# Mutating a minibinder against pyridoxamine 5'-phosphate oxidase

Our target was bacterial pyridoxamine 5'-phosphate oxidase.

Target sequence: MDKPSEQLLAHLIRTQRTAALGTLRDGYPFVSMVLYLPALDFSTFYLHISRLAHHTQDLLKDPRASLMISQTDDGAQDPQALARVSILGTAHELGREEAGYQAVQSAYLAKYPQAATSLALADFSLFSIHVNQARFVAGFGKIFNLKPEDFRHVAANP

Starting binder sequence: MDIKKVKKTVRELAKQLGLTERQAQRMVYLVDKLTEAAEDEDHDERSRRLERYYTRRIRRHLARSGVSARSIEITITTIFQILD

Every structure and binding effect here was computed, and none was measured.

## Mutant 1: L13M

Carrying L13M, the binder was predicted to bind less well than the starting design, which remained the current lead. In the binder's first helix, leucine and methionine both rested against target L121, but the mutant lost the packing between binder I74 and target T117. The longer side chain may have disturbed that neighbouring fit.

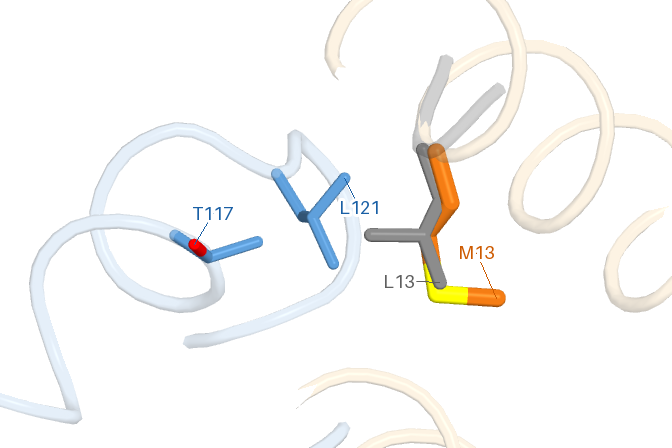
L13M beside target T117 and L121, with the old side chain gray, the new one orange and target residues blue. In every panel, a dashed line is a polar contact in that particular model; the text counts only contacts that most of the models share.

## Mutant 2: T9S

The computed binding outlook for T9S was positive, and this mutant became the current lead. Threonine, in helix 1, had packed against target L121 and hydrogen-bonded to target D123. Serine gave up the packing and kept the bond. So the hydroxyl seemed the useful part, while threonine's extra methyl group perhaps crowded the site.

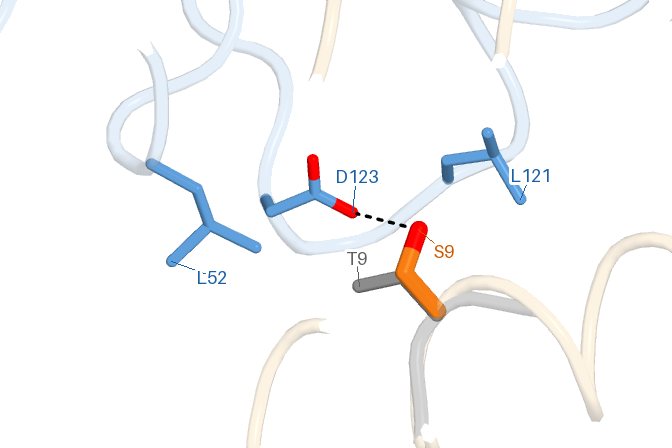
T9S with target L52, L121 and D123.

## Mutant 3: L34K

Grafting L34K onto the current lead greatly loosened its predicted grip, and the mutation was dropped. Neither residue at this helix 2 position made lasting contact with the target. Yet binder M1 left target L52 and H54, and binder E39 lost its hydrogen bond to that histidine, although binder D84 gained a backbone hydrogen bond to it. I suspected that leucine supported the binder's fold and that a charge there unsettled it.

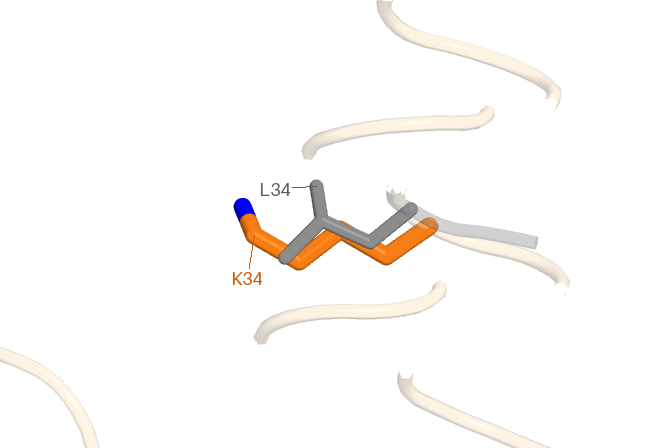
L34K, with no target residue near enough to draw.

## Mutant 4: E39A

For this binder, E39A hindered modelled binding and was set aside. Glutamate had reached from helix 2 to hydrogen-bond with target H54, which alanine's methyl group could not do. Binder M1 also came away from target L52 and H54. A new backbone hydrogen bond between binder D84 and target H54 apparently fell short of compensating.

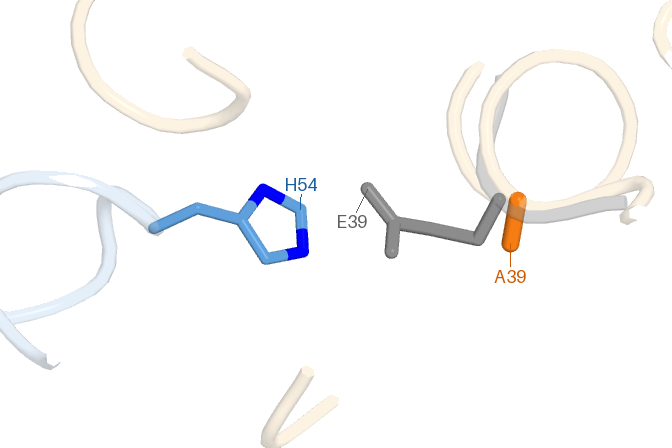
E39A with target H54.

## Mutant 5: K5G

Next to the current lead, the K5G mutant was predicted to bind better, so K5G was carried forward with T9S. Lysine, in helix 1, had lain against target L52. Glycine only grazed that leucine, but binder D2 now packed against it. Although glycine usually costs helix stability, removing the long side chain may have let the binder's N-terminal loop settle closer.

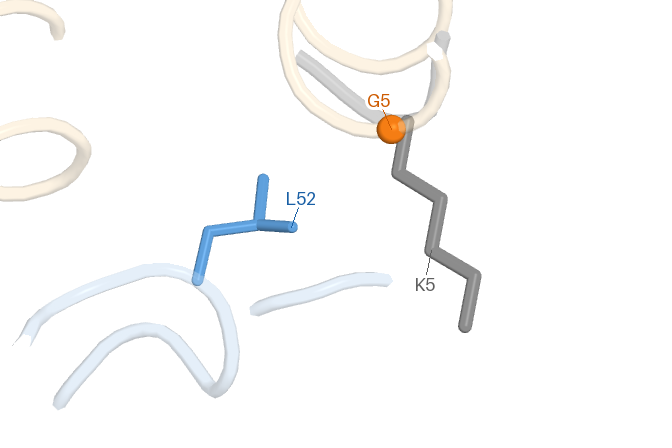
K5G with target L52.

## Mutant 6: E39Y

I called E39Y a loser for predicted binding, and the current lead stood. Tyrosine packed against target H54 where glutamate had made a hydrogen bond. Meanwhile, binder M1 lost contact with that histidine, and binder I82 lost its backbone hydrogen bond to target A53. The ring seemed a poor substitute for the polar bond, and its bulk may have displaced nearby contacts.

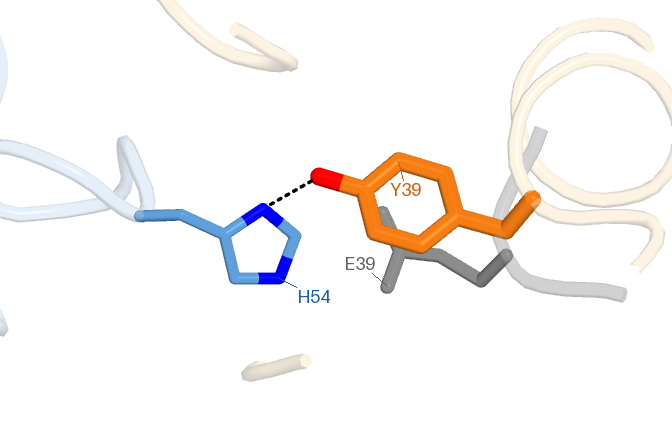
E39Y with target H54.

## Mutant 7: E12Q

Carrying E12Q, the binder was about unchanged in predicted binding, so the current lead kept E12. From helix 1, both side chains hydrogen-bonded to the backbone of target A122. Glutamine also removed a negative charge near the negatively charged target D123. You might have expected a gain, but that repulsion apparently cost little.

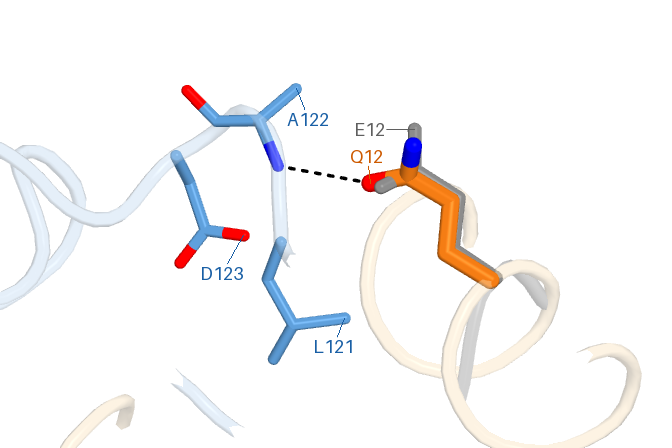
E12Q with target L121, A122 and D123.

## Mutant 8: D32T

The computed binding outlook for D32T was about neutral, and it was not adopted. Neither aspartate nor threonine at this helix 2 position engaged the target steadily. Presumably the interface had little need for this charge, even indirectly.

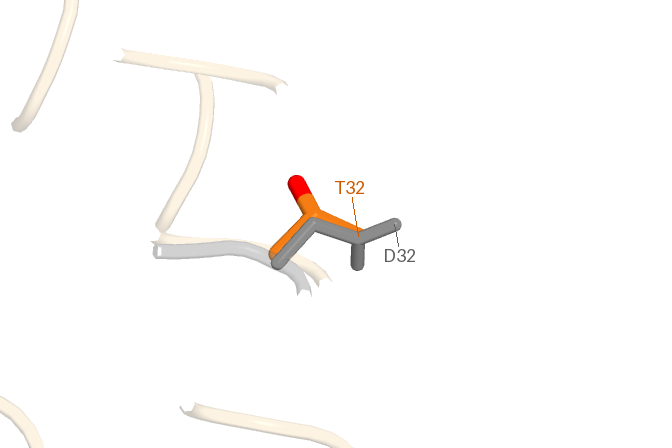
D32T, with no target residue close enough to show.

## Mutant 9: I82V

Grafting I82V onto the current lead loosened its modelled grip, so isoleucine stayed. In helix 4, both residues nestled against target L52 and F124 and made a backbone-to-backbone hydrogen bond with target A53. The contacts alone therefore did not explain the loss. My inference was that valine, a carbon smaller, filled this hydrophobic spot less snugly.

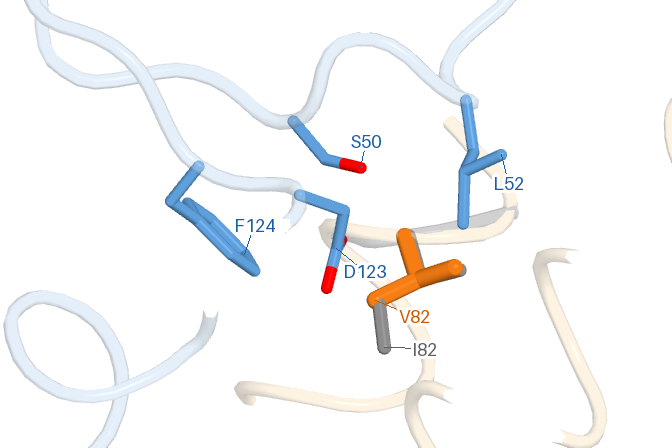
I82V with target S50, L52, D123 and F124.

## Mutant 10: V6K

For this binder, V6K severely hindered predicted binding and was discarded. Valine, in helix 1, had only brushed target L52. The mutant could not be placed reliably on the target, leaving no new contacts to interpret. A long, charged side chain may have disrupted the binder's own packing or its approach to that leucine.

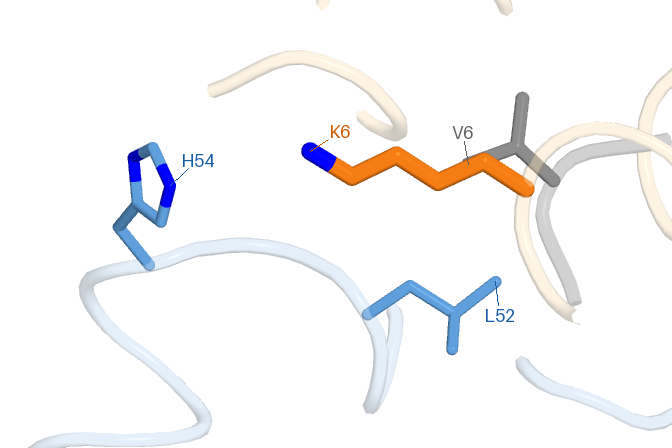
V6K with target L52 and H54.

## Mutant 11: D2E

Next to the current lead, the D2E mutant was predicted to bind worse, and it was not kept. Aspartate, in the N-terminal loop, had packed against target L52, whereas glutamate scarcely touched it. Since the charge was the same, the likely issue was shape, with the longer, more flexible side chain settling less well.

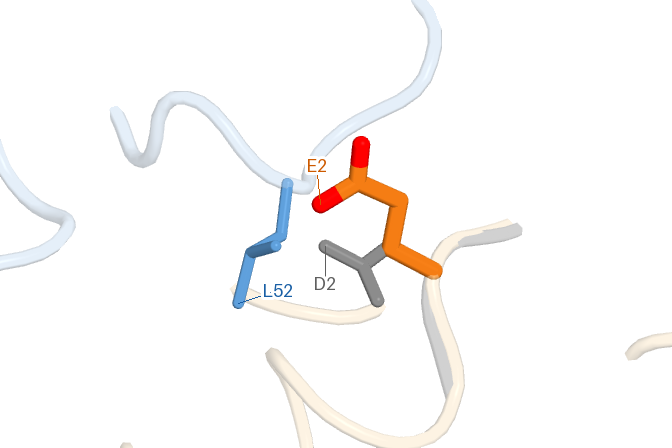
D2E with target L52.

## Mutant 12: I82E

I called I82E a heavy loser for predicted binding, and the current lead was unchanged. Isoleucine had sat against target L52 and F124, its backbone bonded to target A53. With glutamate, no trustworthy bound arrangement emerged. Pulling a carboxylate out of water to face those hydrophobic side chains was probably too costly.

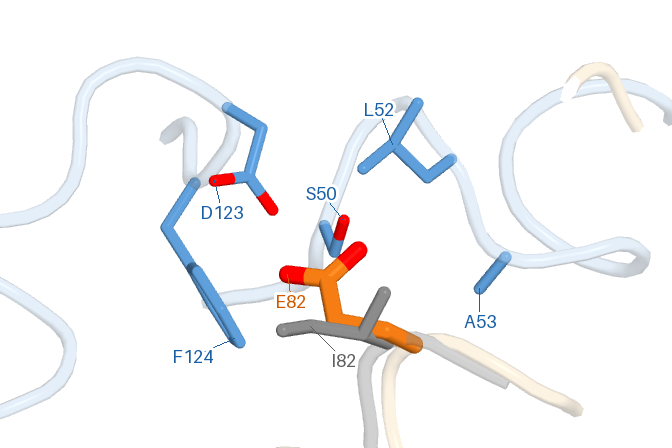
I82E laid onto the earlier design's pose, with target S50, L52, A53, D123 and F124.

## Mutant 13: E39A

Carrying E39A, this time with K5G present, the binder was impaired in predicted binding relative to the current lead, so glutamate stayed. Once more, target H54 lost its hydrogen bond with binder E39 and its packing with binder M1, while gaining a backbone hydrogen bond with binder D84. The glutamate thus seemed useful with either residue at binder position 5.

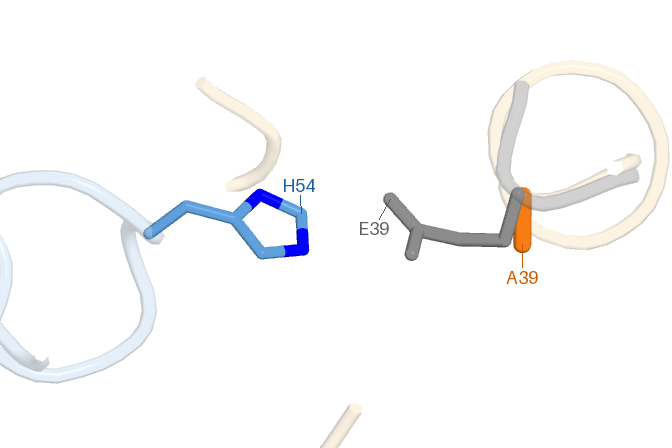
E39A beside target H54.

## Mutant 14: L13F

The computed binding outlook for L13F was strongly negative, and it was rejected. In the current lead, this helix 1 leucine only skimmed target T117 and L121. Phenylalanine packed against both, but binder I74 lost its packing with target T117, just as with methionine. The ring may have made its own contacts at the price of wedging helix 4 away.

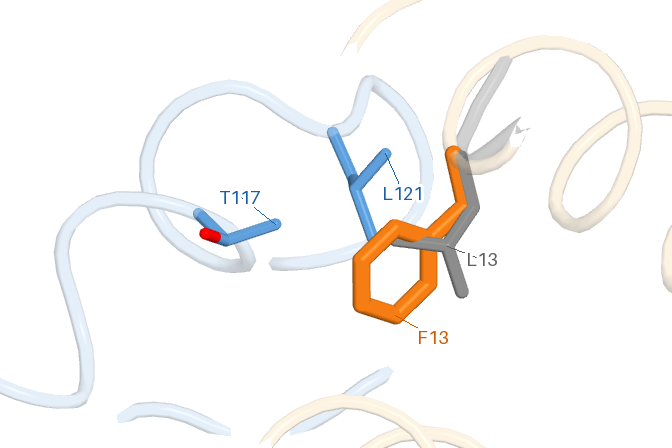
L13F with target T117 and L121.

## Mutant 15: I82A

For this binder, I82A greatly hindered modelled binding, and the current lead held. Isoleucine had engaged target L52, A53 and F124, but the alanine mutant had no dependable placement on the target. With valine worse and alanine far worse, I inferred that this position needed enough nonpolar bulk to fill the site.

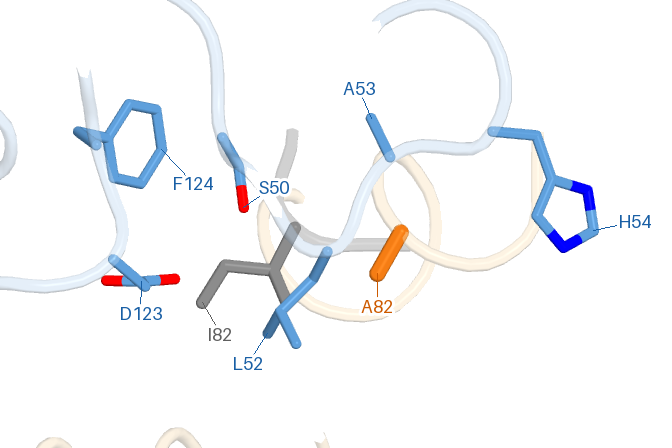
I82A with target S50, L52, A53, H54, D123 and F124.

## What the predictions favored

The best design overall carried T9S and K5G, and it was predicted to bind far better than the starting design.

Final binder sequence: MDIKGVKKSVRELAKQLGLTERQAQRMVYLVDKLTEAAEDEDHDERSRRLERYYTRRIRRHLARSGVSARSIEITITTIFQILD

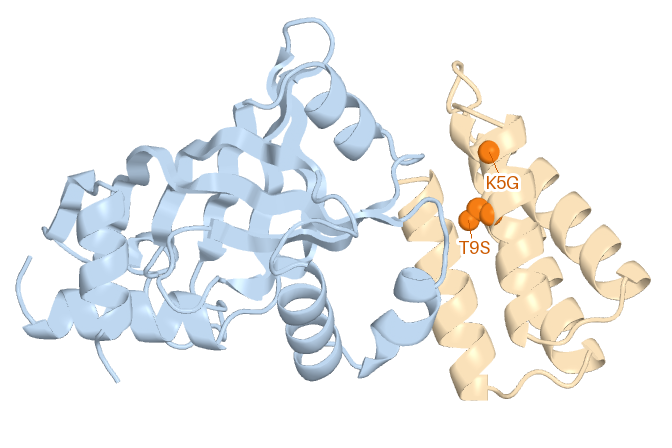
The whole final complex, with the target pale blue, the binder pale orange and the changed residues G5 and S9 as orange spheres.

So what did this target want? The predictions favored a substantial hydrophobic side chain at binder position 82, against target L52 and F124, with isoleucine the best of those tried. Around it, binder T78 and Q81 met target F124, and binder D84 met target H54 and H55. Binder I74 lay against target Q114 and T117, and binder Q16 also engaged that threonine. None of those supporting positions was mutated, so their preferences remained unknown.

Among polar contacts, the predictions favored serine at binder position 9 for target D123 and glutamate at binder position 39 for target H54. At binder position 12, glutamate or glutamine served about equally for the backbone of target A122. Near target L52, compact residues were preferred, namely binder G5 and D2.

The things to avoid in the binder, by these predictions, were a smaller or negatively charged residue at 82, methionine or phenylalanine in place of L13, loss of the E39 hydrogen bond, and lysine in place of the hydrophobic V6 or L34, even though those two had little or no contact with the target.